User: The target is a cupin domain protein from Actinomycetes.

Target sequence: MTSLATPSRGSTEVSAWTVAMEPGAAGPLHAMDREQLWVPLSGAITVTTDDGTRRIGPGRAAILPAGENRRIATSGTAPAEVLVCMANGGRATVADTGEVRPLHWAG

Starting nanobody, numbered sequentially along the chain: EVKLVESGGGLVQPGGSLRLSCAASGSVSGLAEIGWYRQTPGKQRDLVADITSDGDTVYGDSVKGRFTISRDNTKNTVYLQMNSLKPEDTAVYYCYGLTPLLAVYWGQGTQVTVSS

A model of the two together, with the target as the first chain:
């Protein structure tokens, strides 16, 4: 992971970072209290919600609304690199545990 | 895959100090945060201290001013310096790592006992 813009780096409203995702990488089902953009720079990701699974590759973006449960994973056998943007101070709620996790790297 | 191994726990008198270490191996560059939680029997794990990939630190309210988290990137090791220890600090201390996908990795834990 690489931070590009965060409160500790001088942003006041928006955080941005990149994620290097190995093949088979996945997170838990969760929701954010802030909207996020997930923008693949290389490779592709899947986003799974109650409405199904969609695949997003370079040249496209996933718009992930606040409050929507989703799971994010690397698509296929190639690694992905993804730019993520979010308003500062976002908190995740993990669906299966109810645990609330501030994203400390994004203020 | 990330592997976390704690060391440095033990028995100490009130007012004493301990330094915990967490050695991280595997896909360590993929972690957004590394830190410490602690747990007493029958209770949830509580945040003790956290350090982000940028070096920003966060502390639980009960340990602010007494505990210091630090990182040695050349050894992929995170340290927790615990000063002015109190009986209330008695717990199992777990190293944890958090990815930007919110995957969590836990160490096996190390016991810290503060006893008069």
């Amino acid at each position: 992971m690489t931070s590009l813009a965060t409160p500790s780096r001088g942003s006041t409203e928006v955080s941005a970072w990149t994620v290097a995702m190995e093949p088979g990488a996945a997170g838990p089902l969760h929701a954010m209290d802030r909207e996020q953009l997930w923008v693949p720079l290389s490779g592709a990701i899947t986003v799974t919600t109650d409405d199904g699974t969609r695949r997003i590759g370079p040249g496209r973006a996933a718009i992930l609304p606040a409050g929507e449960n989703r799971r994010i994973a690397t698509s296929g056998t190639a690694p992905a690199e993804v730019l993520v943007c979010m308003a500062n101070g976002g908190r995740a709620t993990v669906a299966d545990t109810g645990e609330v996790r501030p994203l400390h790297w994004a203020g | 895959e990330v592997k976390l191994v704690e060391s440095g726990g033990g028995l100490v008198q009130p007012g004493g100090s301990l330094r915990l270490s967490c050695a991280a191996s595997g896909s360590v560059s993929g972690l957004a945060e590394i830190g410490w939680y602690r747990q007493t029997p029958g209770k949830q794990r509580d945040l003790v201290a956290d350090i982000t990939s940028d070096g920003d630190t966060v502390y639980g309210d009960s340990v602010k001013g007494r505990f210091t988290i630090s990182r040695d990137n050349t050894k992929n090791t995170v340290y927790l310096q615990m000063n002015s220890l109190k009986p209330e600090d008695t717990a199992v201390y777990y190293c944890y790592g958090l990815t930007p996908l919110l995957a969590v990795y836990w160490g096996q834990g190390t016991q810290v006992t503060v006893s008069s």

All structures and outcomes here are computed predictions, with no binding measurements behind them.

How is the binder mutant G30N+L101W predicted to fare against the starting design?

Expert: It fares better and becomes the incumbent. In CDR3, L101 rests against target M21, A25, A26, W38 and I72, while the broader tryptophan keeps only M21, A25 and A26. In CDR1, G30 has no stable contact, and N30 grazes target A20 and E22. A flat ring may suit this nonpolar patch, but either mutation could supply the gain.

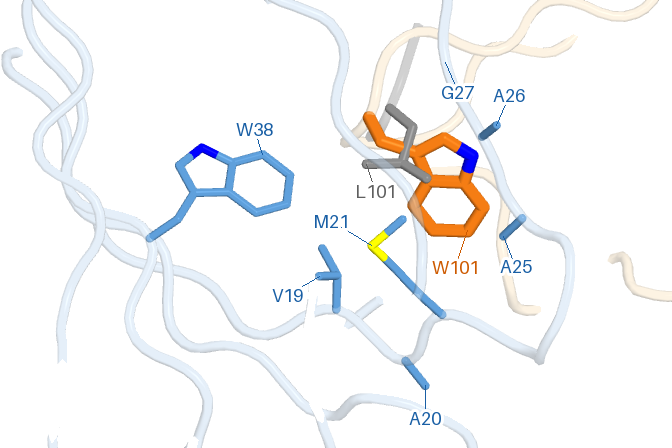
L101W near target M21, A25, A26 and W38, with the old side chain gray, the new one orange and target residues blue. Each close-up shows one of several predicted models, with close polar atoms joined by dashes; the text counts only contacts that most of the models share.

User: Would A32V+W101F be expected to lose grip on the target?

Expert: Yes, its predicted grip loosens. V32 keeps alanine's contacts with target M1 and W105 and adds a backbone hydrogen bond to H104. F101 adds target V19 to tryptophan's partners. Although new bonds form elsewhere, binder E33 and D50 each lose a hydrogen bond to target H104, which may outweigh them.

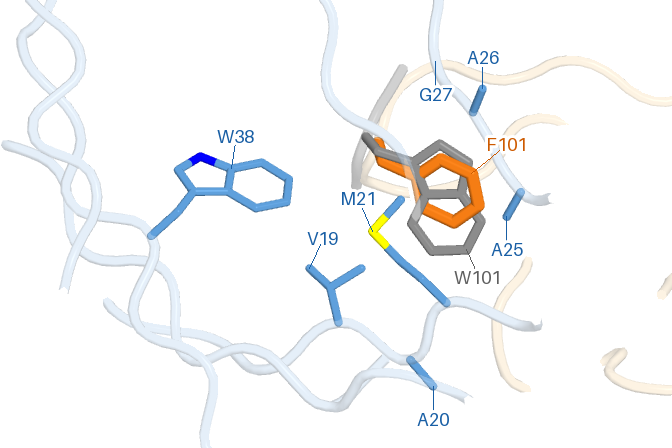
W101F near target V19, M21, A25 and A26.

User: Is D54Y a favourable change for binding?

Expert: No, it is predicted to be unfavourable. In CDR2, D54 hydrogen-bonds to target S3 and forms a salt bridge with R9. Tyrosine gives up that bridge, lying against target T2 and S3 and bonding to the S3 backbone. Its bulky ring may fit this polar spot poorly.

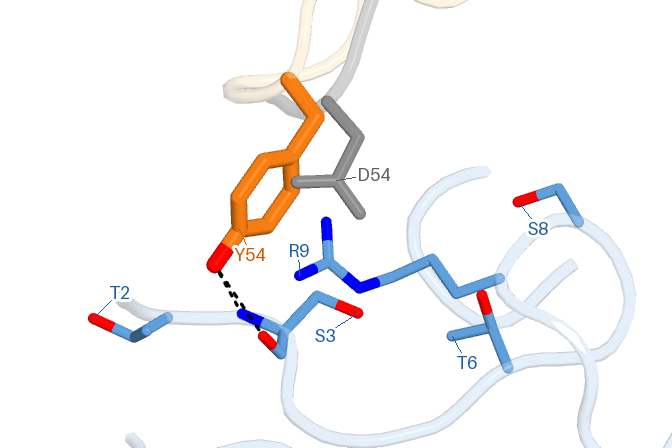
D54Y near target T2, S3 and R9.

User: Is binding diminished in the L102I mutant?

Expert: No, predicted binding is enhanced, and this becomes the incumbent. Both side chains sit against target P28, H30 and A92, while binder Y96 now reaches target R101. Isoleucine is similarly hydrophobic but branches closer to the backbone, so the benefit probably comes from shape.

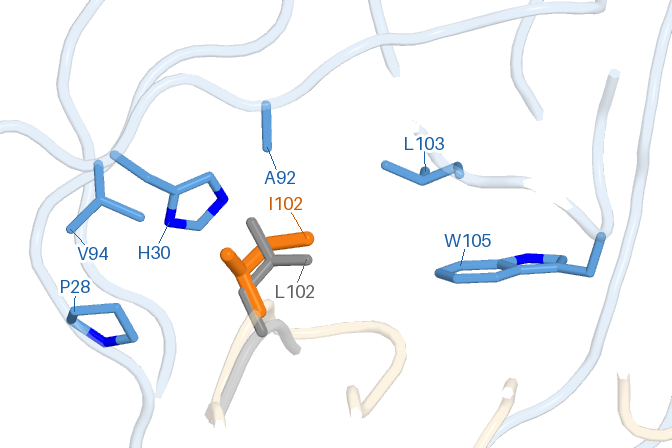
L102I near target P28, H30 and A92.

User: Is D56P+V104A a gain, a loss or neutral for binding?

Expert: Neutral in the prediction, so the incumbent stays. Proline removes the hydrogen bond from D56 to target S8, while A104 settles against target R101, which valine only brushes. Other contacts around R101 rearrange, and gains may offset losses.

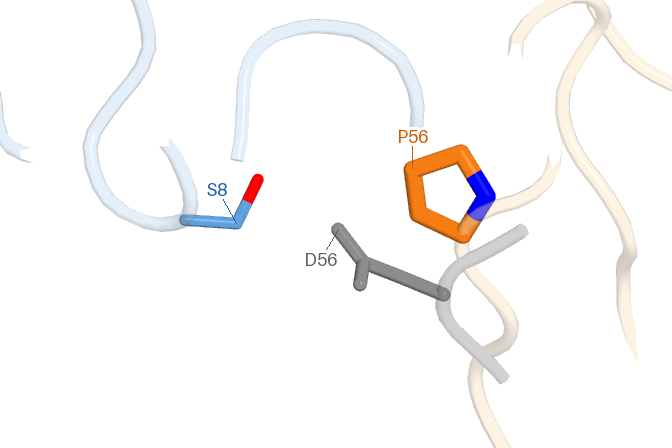
D56P near target S8.

User: Classify binding after Y96L as increased, decreased or unchanged.

Expert: Unchanged, as modelled. Y96 leans on target R101, and the shorter leucine hardly reaches it, so that contact seems to contribute little. The incumbent keeps tyrosine.

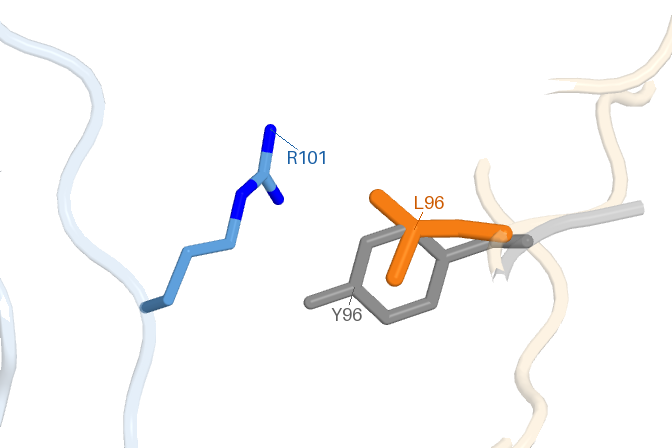
Y96L near target R101.

User: How does D54H+P100W fare compared with the incumbent?

Expert: It is predicted to fare far worse. In the incumbent, D54 bonds to target S3 and R9, and P100 nestles against target M1, W17 and V19. The mutant cannot be placed reliably, so its contacts are unknown. Tryptophan might crowd the space that compact proline fills, but the two effects cannot be separated.

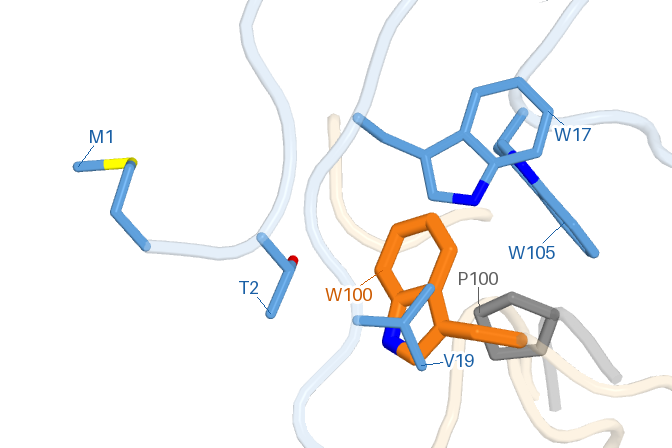
P100W near target M1, W17 and V19.

User: If D56Q were made, would it lose grip?

Expert: No, its expected grip stays about the same, and it is not carried forward. Glutamine preserves aspartate's hydrogen bond to target S8 and adds packing there, while binder D54 loses its bond to target S3. A negative charge seems unnecessary at position 56.

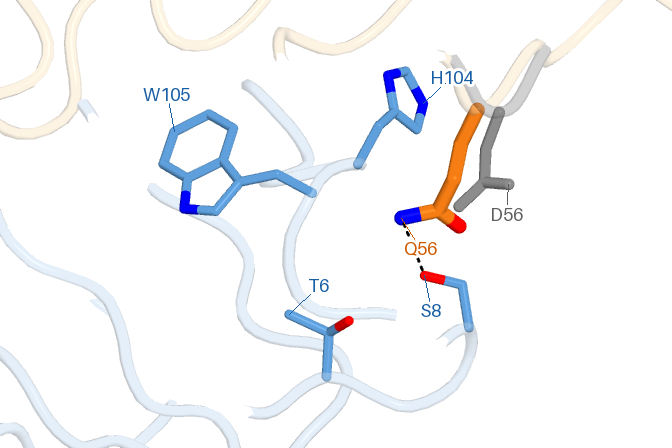
D56Q near target T6 and S8.

User: Does A32P+S53A favour binding?

Expert: No, it is computed to be strongly unfavourable. P32 touches target M1 and W105 as alanine does, and A53 loses only serine's faint contact with target M1 and S3. These contacts do not explain so large a drop. Proline may strain the CDR1 backbone, though its effect is not isolated.

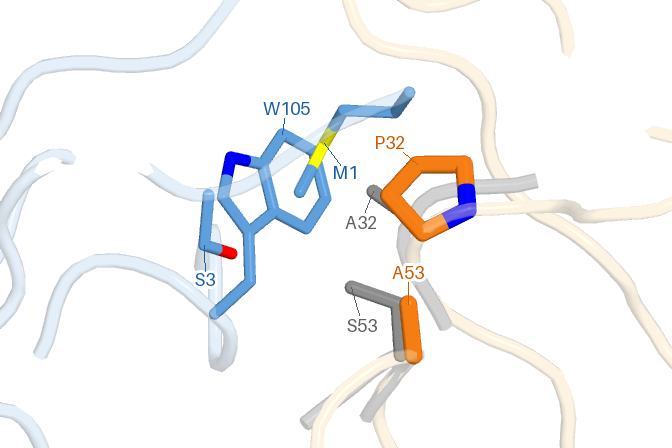
A32P+S53A near target M1, S3 and W105.

User: Does S27H diminish binding?

Expert: No, predicted binding is essentially undiminished, and the incumbent stands. In CDR1, S27 hydrogen-bonds to target E22, whereas histidine rests against it, apparently an even trade.

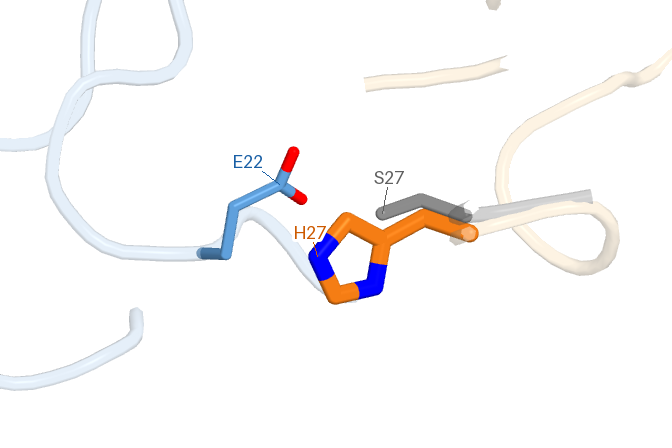
S27H near target E22.

User: Label I102T as a gain, a loss or neutral.

Expert: A predicted loss. Threonine keeps isoleucine's contacts with target P28 and H30 and adds hydrogen bonds to H30 and, through its backbone, R101. However, it no longer reaches target A92. The new bonds seem not to repay the lost nonpolar packing.

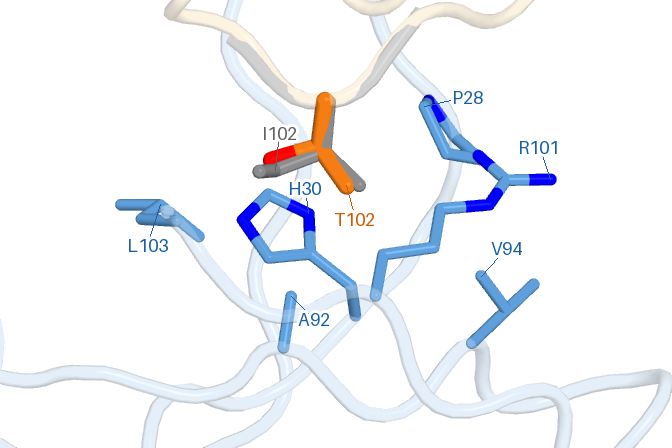
I102T near target P28, H30, A92 and R101.

User: Is binding increased, decreased or unchanged by S27Y?

Expert: Unchanged in the prediction, so serine stays. Tyrosine replaces the hydrogen bond to target E22 with packing, and the backbone of binder E1 picks up a bond to that glutamate. As with histidine, this position appears to accept a ring without benefiting.

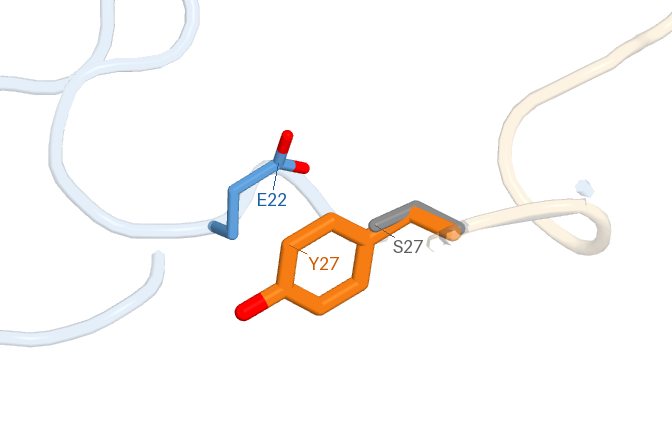
S27Y near target E22.

User: How does T52L+I102L compare with the incumbent?

Expert: It fares far worse, as modelled. T52 touches target H104 and W105, but leucine keeps only H104. Restoring L102 drops target A92 here, and binder E33, D50 and D54 also lose contacts. Leucine is already the poorer option at 102, and a bulkier residue at 52 may add to the damage by disturbing its polar neighbours.

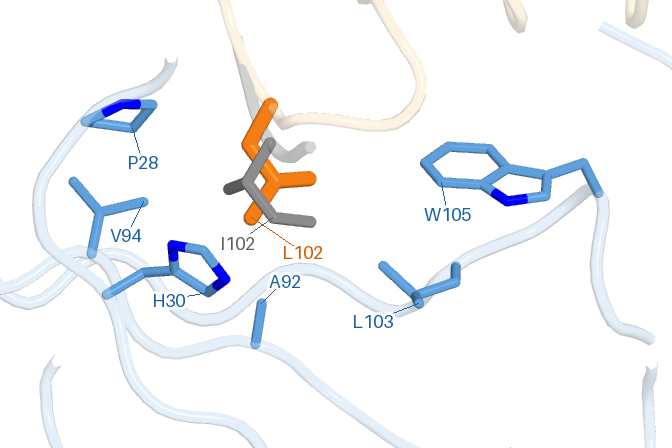
I102L near target P28, H30 and A92.

User: Would V58N+T99V loosen the binder's grip?

Expert: Yes, its predicted grip loosens greatly. In the incumbent, V58 lies against target H104 and T99 skims target W105. No dependable bound arrangement emerges for the mutant, so contacts cannot show whether the more polar N58, the nonpolar V99 or both are responsible.

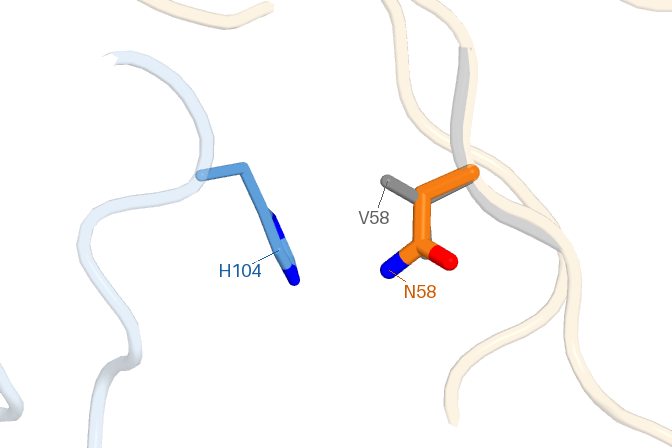
V58N near target H104, with the mutant laid onto the earlier design's pose.

User: Is D50F+I102P a favourable change?

Expert: No, the prediction is highly unfavourable. F50 still touches target H104 but cannot form aspartate's hydrogen bond, and binder V58 loses contact with that histidine. P102 keeps target H30 and gains a backbone bond to R101, but lets go of P28 and A92. Either loss could matter.

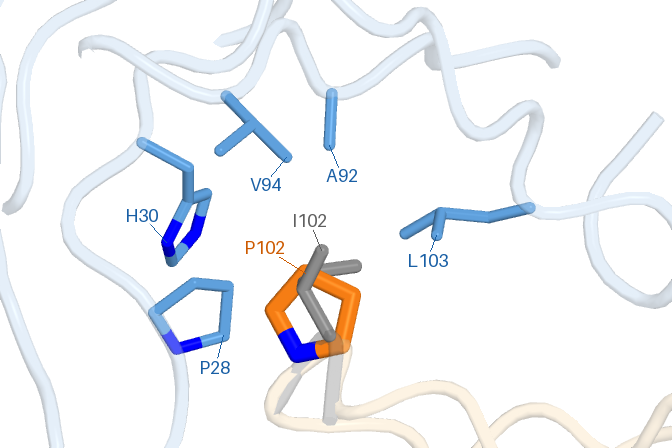
I102P near target P28, H30 and A92.

User: Is binding diminished in the A32G mutant?

Expert: No, computed binding is enhanced, making this the incumbent. Alanine presses against target M1 and W105, which glycine only brushes. Meanwhile, binder P100 gains contact with target W105, and framework Y37 hydrogen-bonds to target R101. Removing the methyl group may give neighbouring residues room to settle, consistent with the poorer mutants carrying valine or proline here.

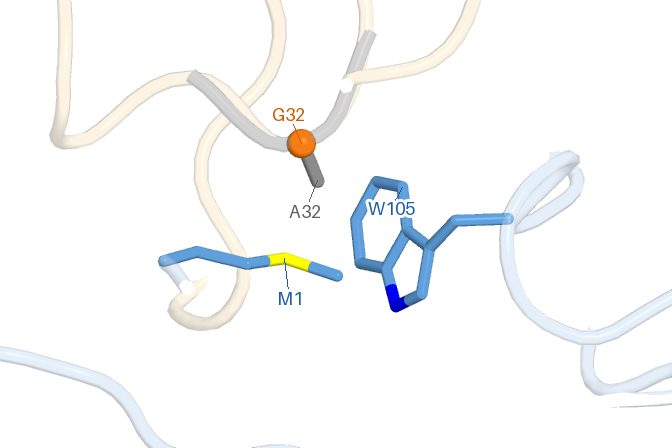
A32G near target M1 and W105.

User: Does I102N count as a gain, a loss or neutral?

Expert: A large predicted loss. Like threonine, asparagine keeps target P28 and H30 and hydrogen-bonds to H30, but loses A92. The bond from binder Y37 to target R101 also disappears. This site again seems to prefer hydrophobic bulk to a polar partner.

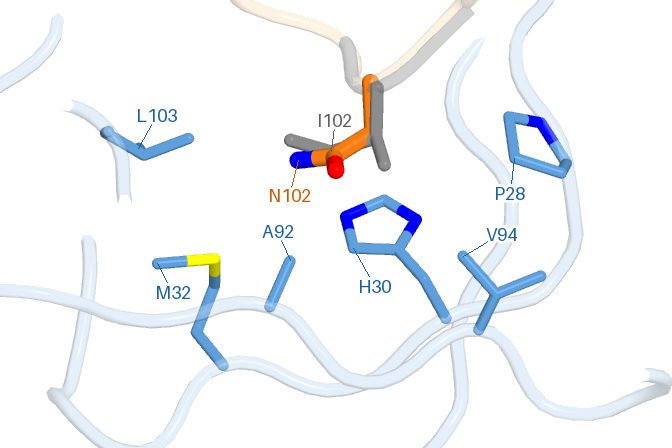
I102N near target P28, H30 and A92.

User: Classify the effect of D54Q on binding.

Expert: Predicted binding is about unchanged, so aspartate stays. Glutamine keeps the hydrogen bond to target S3 and loses the R9 salt bridge, but touches target W105 and bonds to its backbone. At target R101, packing from binder L98 replaces the bond from binder Y37. The salt bridge thus looks dispensable when a flexible polar residue finds other partners.

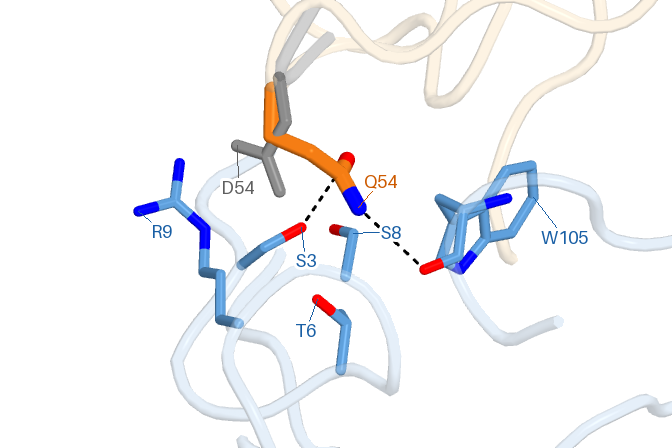
D54Q near target S3, R9 and W105.

User: Which design is best overall, and what does this target want from a binder?

Expert: The best carries G30N+A32G+L101W+L102I and is predicted to bind far better than the start, with a confidently modelled interface.

Its sequence: EVKLVESGGGLVQPGGSLRLSCAASGSVSNLGEIGWYRQTPGKQRDLVADITSDGDTVYGDSVKGRFTISRDNTKNTVYLQMNSLKPEDTAVYYCYGLTPWIAVYWGQGTQVTVSS

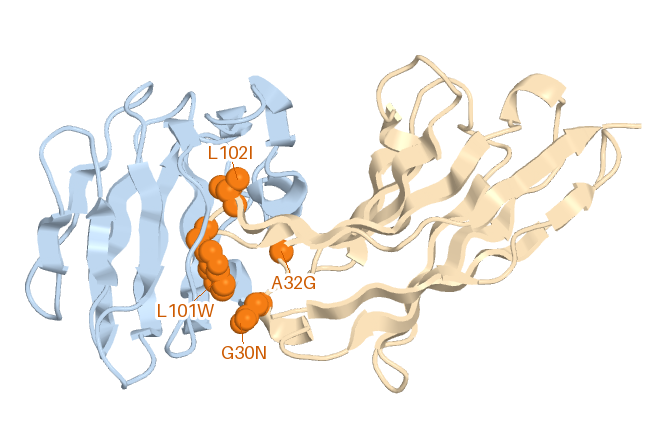
The final complex, with the target pale blue, the binder pale orange and side chains that differ from the start as orange spheres.

The predictions favour a hydrophobic CDR3. P100 meets target M1, W17, V19 and W105; W101 covers target M21, A25 and A26; and I102 fits target P28, H30 and A92. The case for isoleucine is clearest, since tryptophan arrives together with N30.

Around target H104 and W105, the favoured arrangement combines hydrogen bonds from the binder's acidic E33 and D50 with packing from T52, V58 and L98, although none of these is varied alone. Binder position 32 does best as glycine, and 54 accepts aspartate or glutamine. Positions 27, 56 and 96 tolerate the substitutions tried.

The predictions argue against polar residues at binder position 102 and tyrosine at 54. Less certainly, because the evidence comes from paired mutations, they also discourage added bulk at 32, 50, 52 and 100.